User: The target is a winged helix-turn-helix domain-containing protein from Eubacteriales, possibly just one domain of it, and the binder is a nanobody.

Target sequence: MVFDPGQRILIGTEGECSLSKRESALLESLLRHPGQTFTREVLLSRVWGPDAPVEDGNLDNYVYFVRRRLRQVGSALEVCTVRGVGYRLERGHV

Starting nanobody: QVQLQESGGGLVQAGGSLRLSCAASGRTFSIRAMGWFRQAPGKEREFVAAIITSSGYENYADSVKGRFTISRDNAKNTVYLQMNSLKPEDTAVYYCAAAVRLGPGRIRFYWGQGTQVTVSS

A model of the two together, with the target as the first chain:
Amino acid sequence: MVFDPGQRILIGTEGECSLSKRESALLESLLRHPGQTFTREVLLSRVWGPDAPVEDGNLDNYVYFVRRRLRQVGSALEVCTVRGVGYRLERGHV
Amino acid sequence: QVQLQESGGGLVQAGGSLRLSCAASGRTFSIRAMGWFRQAPGKEREFVAAIITSSGYENYADSVKGRFTISRDNAKNTVYLQMNSLKPEDTAVYYCAAAVRLGPGRIRFYWGQGTQVTVSS
């Protein structure tokens, strides 16, 4: 998988797509430390800004969108829910 | 549709350098990205580095950041991998890859035959 966060381009073995600004920011944040769990507060702050009054539901919607983009391009990466904590990016099973 | 020819592999001592080249031919106008993967004996093929054709944006595996540099010449159909500070764990067959657009949103990867890189201590 090849990712350009500035141009918001995602290319994988099965396809390519453009990402929205927030989809790109979310994926970039998760890629900063693969396998690290990021709390909901950290992800909200990085994607919407440190003082944004954003509902947790907005984060879940964009996690859903990023999951779809990763599947669309055939990426082996998965966004995993860590219940009660947040999300992390993992390499999926074969 | 696209043929890839790697060169530049060989035997080098730890701490040394090598430069790999990959020349693309055929329907090269459809290439969206070019890059390098490697496969050591008994391991899965792993991503090393890639460059996006349109933007020149570079991606690197964490294991090679700061040591390897991918580049593309101005003629657009050849990419290079400059490998510095080589370690024995860099020993692998290195494969060039091209992500080729087949239609809107559709990609197929084309692969070279590979070039052996061996890093001795």
């Amino acid at each position: 998988m090849v990712f350009d966060p500035g141009q918001r381009i995602l290319i994988g073995t099965e396809g390519e797509c453009s990402l929205s600004k927030r989809e790109s920011a979310l994926l970039e944040s998760l890629l900063r430390h693969p396998g690290q769990t990021f709390t909901r507060e950290v992800l909200l702050s990085r994607v919407w800004g440190p003082d944004a009054p954003v509902e947790d539901g907005n984060l879940d919607n964009y996690v859903y969108f990023v999951r779809r983009r990763l599947r669309q391009v055939g990426s082996a990466l998965e966004v995993c829910t860590v219940r009660g904590v947040g999300y992390r990016l993992e390499r999926g099973h074969v | 549709q696209v043929q890839l020819q790697e060169s530049g592999g060989g035997l080098v001592q730890a701490g040394g350098s090598l430069r790999l080249s990959c020349a693309a031919s055929g329907r090269t106008f459809s290439i969206r990205a070019m890059g390098w993967f490697r496969q050591a004996p008994g391991k899965e093929r792993e991503f090393v580095a890639a460059i996006i054709t349109s933007s020149g944006y570079e991606n690197y595996a964490d294991s090679v950041k700061g040591r390897f540099t991918i580049s593309r010449d101005n003629a657009k159909n050849t990419v290079y991998l400059q490998m510095n500070s080589l370690k024995p764990e860099d020993t692998a067959v290195y494969y060039c890859a091209a992500a080729v657009r087949l239609g809107p949103g559709r990609i197929r990867f084309y692969w070279g035959q590979g070039t052996q890189v061996t890093v001795s201590s």

Where is the site?

Expert: It lies mainly on the target's N-terminal strands, which carry Met1 to Asp4, Ile9, Ile11 and Glu16, and on the loop from Gly12 to Gly15. Numbering is sequential along each chain, with no antibody scheme. All structures and outcomes here are computed predictions, untested by experiment. Each design is compared with the template, the best design so far.

User: What does G105R/I107T do in CDR3?

Expert: It is predicted to weaken binding, so the starting design stays the template. The binder's Gly105 makes a backbone hydrogen bond with target Glu16, whereas arginine finds no steady contact. Thr107 hydrogen-bonds to Glu16 but gives up isoleucine's packing on target Ile11 and Gly15. A new hydrogen bond from binder Ser54 to target Gln7 apparently does not compensate.

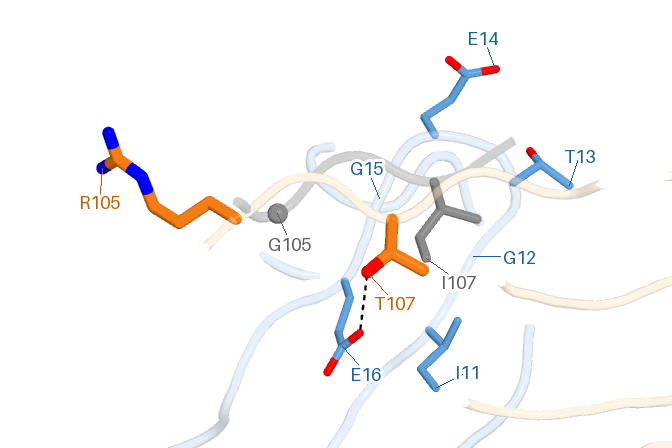
I107T and G105R beside target Ile11 to Glu16, with old side chains gray, new ones orange and target residues blue. Throughout, dashed lines are the polar contacts of just the one model drawn; the text counts only contacts that most of the models share.

User: And R32G/S54G/S55W/N59Q, in CDR1 and CDR2?

Expert: Predicted affinity is far lower, and the nanobody has no reliable pose. In the template, Arg32 forms a salt bridge with target Glu16, Ser55 hydrogen-bonds to target Asp4, and Asn59 to the backbone of target Phe3. Ser54 only grazes the target. Glycine cannot keep the salt bridge and tryptophan may crowd Asp4, but the effects cannot be separated.

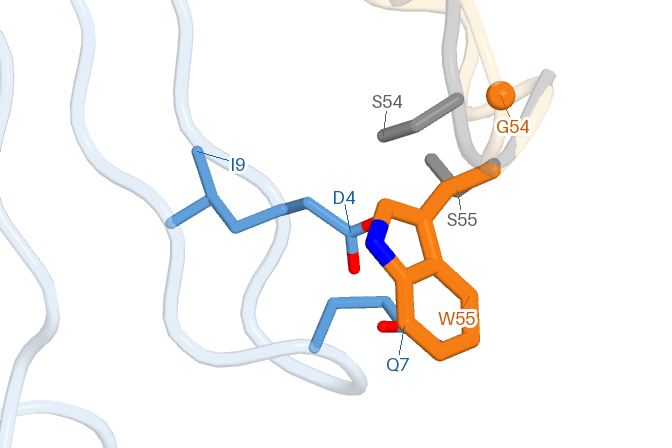
S55W and S54G near target Asp4, Gln7 and Ile9, overlaid on the template's pose.

User: What about S55T/N59S?

Expert: This design is predicted to bind more tightly and becomes the template. Thr55 keeps the hydrogen bond to target Asp4 and adds packing on Gln7, plausibly through its extra methyl group. Ser59 loses the bond to target Phe3 and only brushes Val2. Elsewhere, binder Ile52 trades target Asp4 for Ile11, Ala50 leaves target Val2, and Ile107 gains a backbone hydrogen bond with target Glu14.

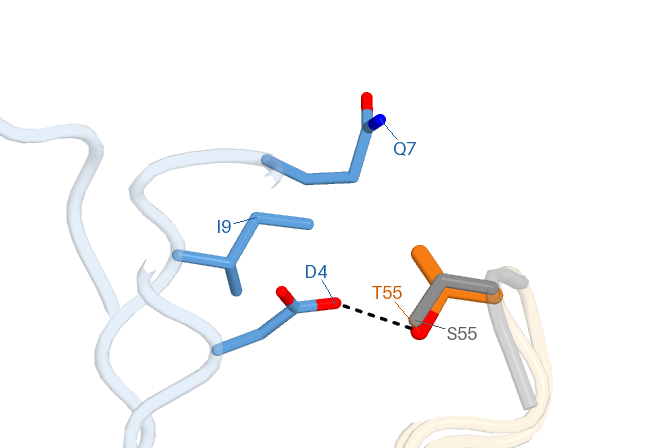
S55T beside target Asp4, Gln7 and Ile9.

User: How does T53I/Y57V fare in CDR2?

Expert: It is predicted to be very damaging. The binder's Thr53 has no steady contact, but its Tyr57 lies across target Phe3, Asp4 and Pro5. Valine offers much less surface, which may be why no dependable pose emerges in this setting.

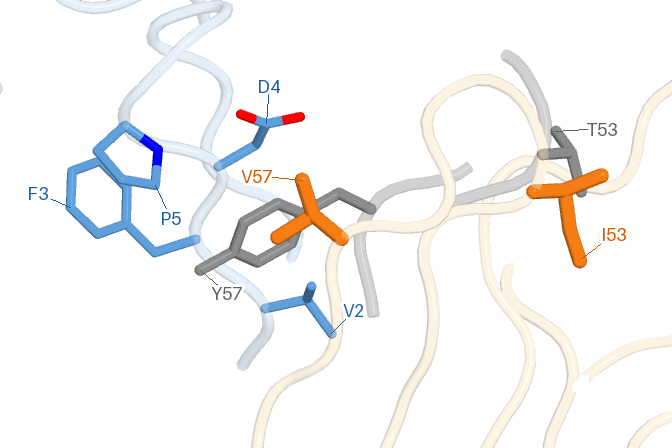
Y57V and T53I near target Val2 to Pro5.

User: What happens with R32Q/I52Q/T55Q/Y57L?

Expert: Binding is predicted to weaken sharply, with no trustworthy pose. Glutamine removes the charge at binder position 32 and replaces Thr55's short hydroxyl side chain with a longer amide. It also puts a polar group where Ile52 meets the target's hydrophobic Val2 and Ile11, while leucine replaces the ring at 57. Any of these could contribute.

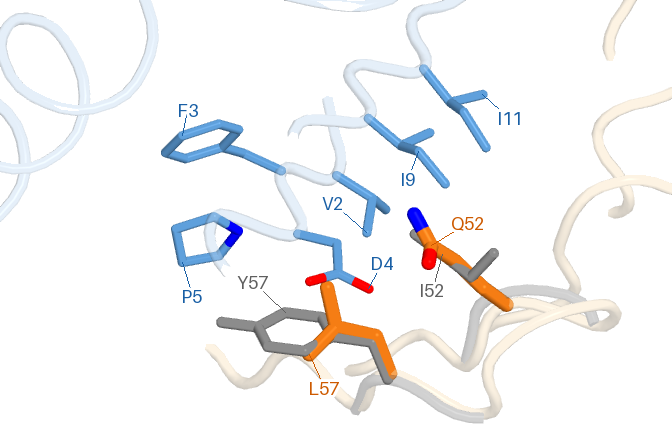
Y57L and I52Q near target Val2 to Pro5, Ile9 and Ile11, overlaid on the template's pose.

User: And Y57N/R101Y?

Expert: Predicted affinity falls a long way, and the placement is uncertain. Arg101 in CDR3 forms the binder's other salt bridge with target Glu16, which neutral tyrosine cannot replace. Asparagine also offers less packing surface than Tyr57.

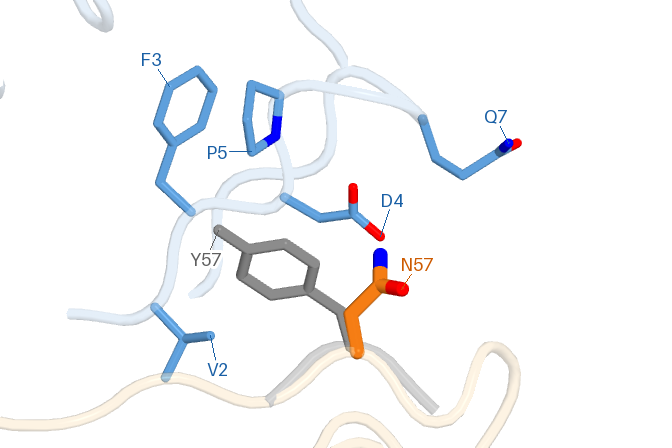
Y57N near target Val2 to Pro5 and Gln7, overlaid on the template's pose.

User: What about R101Y/I107L?

Expert: This is predicted to bind much more weakly, without a settled pose. The same salt bridge is removed. Leucine is as hydrophobic as the binder's Ile107 but branches differently, so it may fit less well against target Ile11, Gly15 and Glu16.

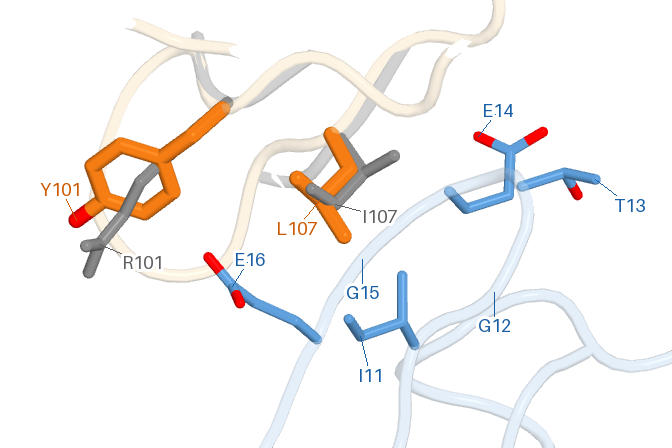
I107L and R101Y near target Ile11 to Glu16, overlaid on the template's pose.

User: How about R32E/R101N?

Expert: The pair is predicted to be severely damaging, and no convincing pose remains. Both arginines that pair with target Glu16 are gone, and the binder's new Glu32 would probably repel it.

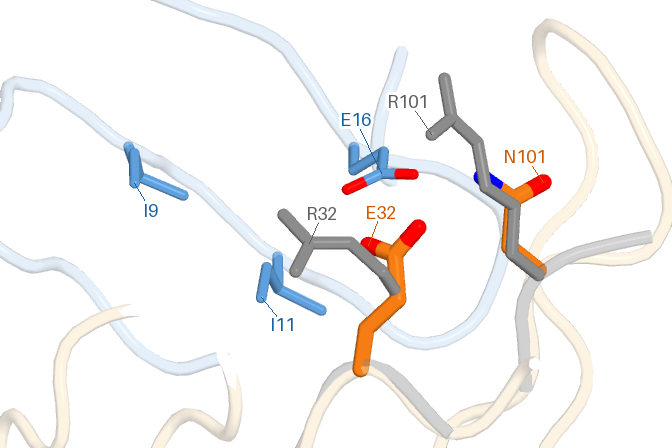
R32E and R101N near target Ile9, Ile11 and Glu16, overlaid on the template's pose.

User: What does G105L/R108S do?

Expert: It is predicted to weaken binding greatly, leaving the pose unresolved. Binder Arg108 makes only glancing contact with target Thr13, so suspicion falls more on Leu105. Glycine allows backbone shapes that other residues resist, and the bond to target Glu16 may depend on one.

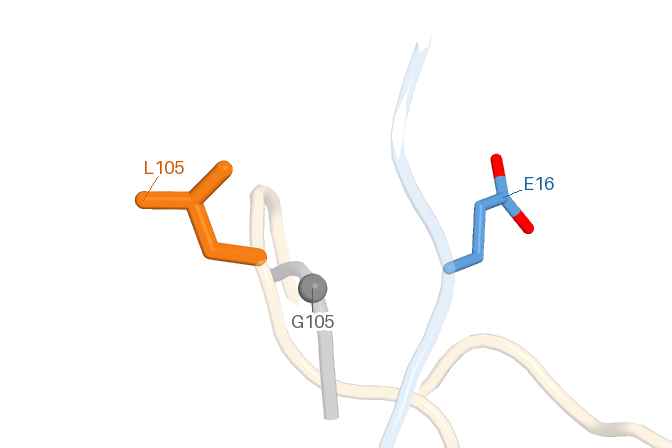
G105L beside target Glu16.

User: And R32W/Y57R?

Expert: Predicted affinity is much lower, with no credible pose. Tryptophan could pack but cannot form Arg32's salt bridge with target Glu16. Arginine at binder position 57 might pair with target Asp4, yet nothing shows that it does.

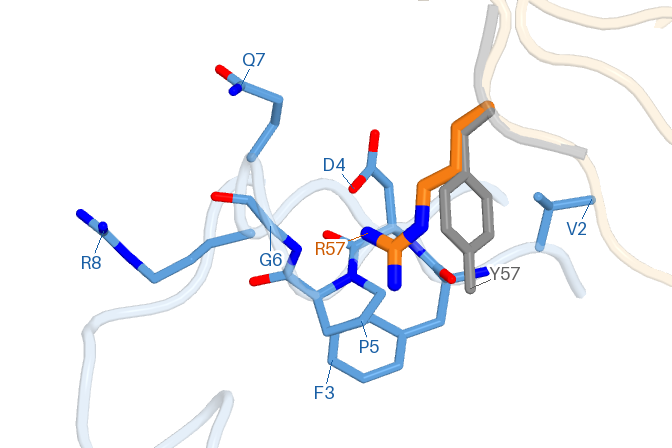
Y57R near target Val2 to Arg8, overlaid on the template's pose.

User: What comes of T55L/F109H?

Expert: The design is predicted to bind far more weakly and cannot be placed reliably. Leucine lacks the hydroxyl that binder Thr55 offers target Asp4. Histidine puts a smaller, more polar ring where Phe109 of CDR3 rests on target Gly12 and Thr13.

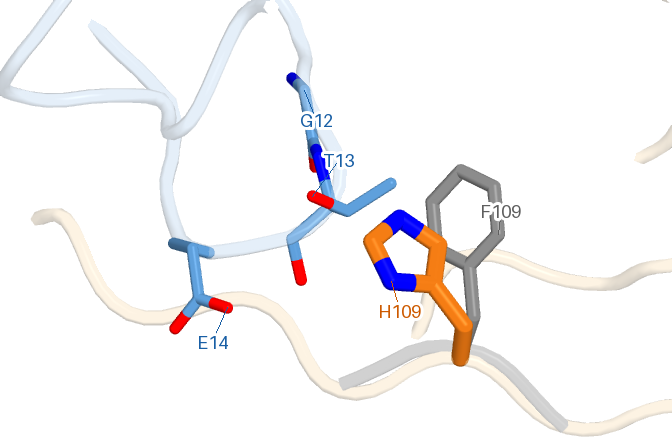
F109H near target Gly12, Thr13 and Glu14, overlaid on the template's pose.

User: What about R32S/I52V?

Expert: These are predicted to be highly damaging, and the pose is undetermined. Serine has neither the reach nor the charge of the binder's Arg32 for target Glu16. Valine is one carbon smaller than Ile52 and may not span target Val2 and Ile11.

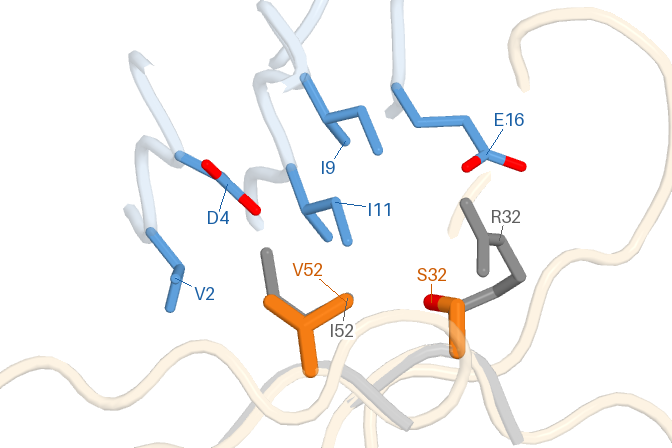
I52V and R32S near target Val2, Asp4, Ile9, Ile11 and Glu16, overlaid on the template's pose.

User: And R32Q/G105T?

Expert: Predicted affinity drops steeply, with no clear pose. Both binder positions contact target Glu16. Glutamine cannot make the salt bridge, and branched threonine may restrict the backbone that hydrogen-bonds there.

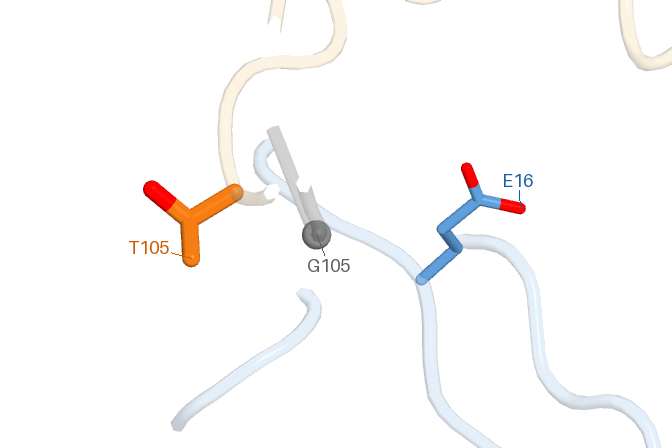
G105T beside target Glu16, overlaid on the template's pose.

User: How does T53I/Y57V/R106K/F109T fare?

Expert: It is predicted to strengthen binding and becomes the template. Thr109 packs on target Thr13 and hydrogen-bonds to its backbone, where phenylalanine only packed. Val57 touches just target Asp4, while Ile53 and Lys106 have no steady contact. Binder Arg32 and Ala33 gain packing on target Ile11, and Phe37 on Thr13, although the Thr55 contact with target Gln7 and the Ile107 bond to target Glu14 are lost.

T53I/Y57V alone is predicted to be very damaging on the same template, so R106K, F109T or both make the difference. The new hydrogen bond points to Thr109, but no design isolates it.

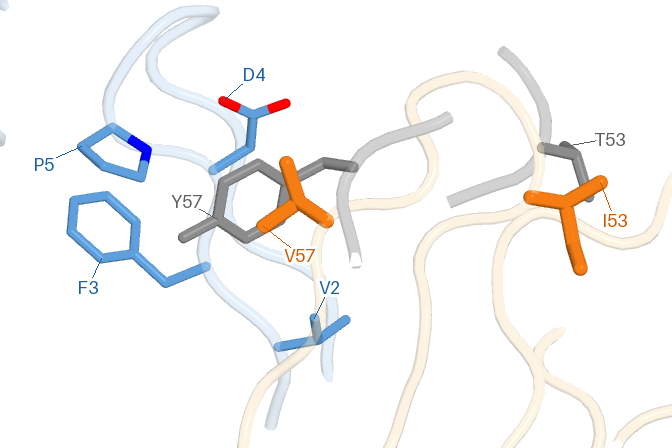
Y57V and T53I beside target Val2 to Pro5.

User: What does R32G/G105T do on this template?

Expert: Binding is predicted to be far weaker, with no dependable pose. Glycine removes both the salt bridge from binder Arg32 to target Glu16 and its packing on Ile11. Threonine may again constrain the CDR3 backbone.

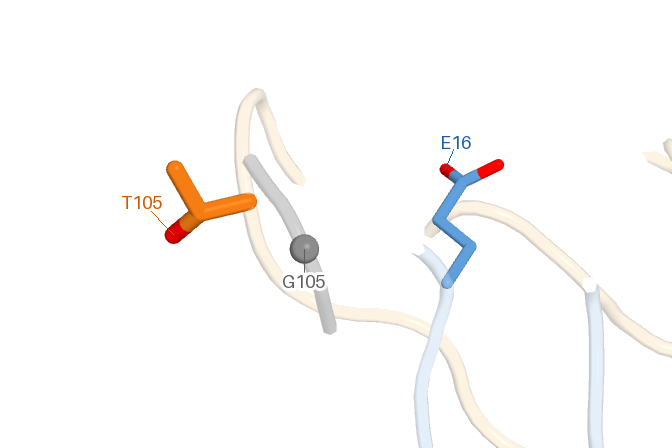
G105T next to target Glu16, overlaid on the template's pose.

User: And S59N/P104R?

Expert: Predicted affinity is higher, and this becomes the template. By now binder Ser59 packs on target Val2 and hydrogen-bonds to the Phe3 backbone. Asparagine, the starting residue, keeps both and adds packing on Phe3. Neither proline nor arginine at 104 has a steady contact, so any contribution there is unexplained. Binder Ile107 regains its backbone bond with target Glu14, while Phe37 and Phe47 lose contact with target Thr13 and Met1, respectively.

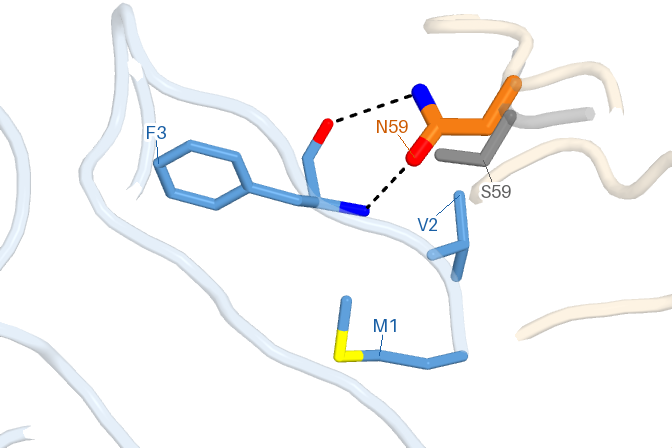
S59N beside target Met1, Val2 and Phe3.

User: What about I52V/G105D/I107D/T109S?

Expert: It is predicted to weaken binding drastically, leaving no reliable pose. The two aspartates bring negative charge toward target Glu14 and Glu16, probably causing repulsion, and displace the binder's flexible Gly105 and well-packed Ile107. Val52 and Ser109 each also shed a carbon from a packing side chain.

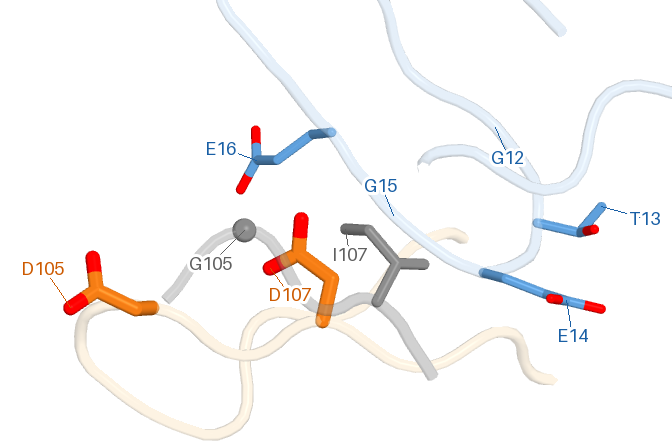
I107D and G105D near target Gly12 to Glu16, overlaid on the template's pose.

User: Which design is best overall?

Expert: It is the one carrying T53I/S55T/Y57V/P104R/R106K/F109T, with Asn59 restored. It is predicted to bind far more tightly than the start, and its interface is modelled with confidence.

Final nanobody: QVQLQESGGGLVQAGGSLRLSCAASGRTFSIRAMGWFRQAPGKEREFVAAIIISTGVENYADSVKGRFTISRDNAKNTVYLQMNSLKPEDTAVYYCAAAVRLGRGKIRTYWGQGTQVTVSS

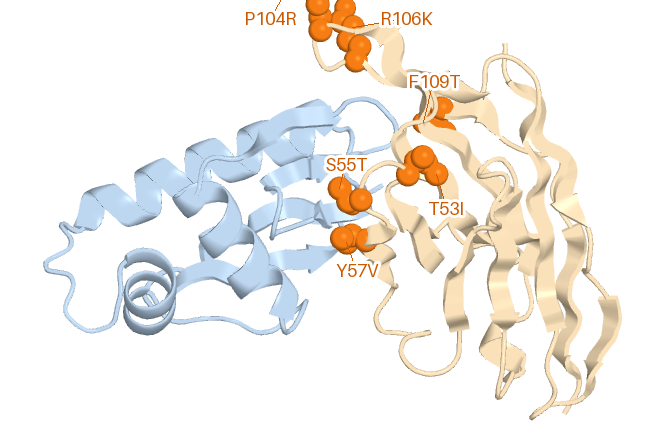
The final complex, with the target pale blue, the binder pale orange and side chains that differ from the start as orange spheres.

User: What does this target want from a binder?

Expert: The predictions favor surrounding target Glu16 with the binder's Arg32 and Arg101 for salt bridges and Gly105 for a backbone bond. They favor hydrophobic isoleucine at binder position 52, against target Val2 and Ile11, and at 107, along the target's Thr13 to Glu16 stretch. Short polar side chains suit the remaining anchors: binder Thr55 for target Asp4, Asn59 for the Phe3 backbone and Thr109 for the Thr13 backbone. Binder position 57 takes tyrosine, or valine when accompanied by the CDR3 substitutions.

The predictions disfavor losing Arg32 or Arg101, adding a side chain at 105, replacing either of those isoleucines, putting larger residues at 55, or placing acidic groups near target Glu14 and Glu16. Every design changes several positions at once, so each of these preferences remains an inference.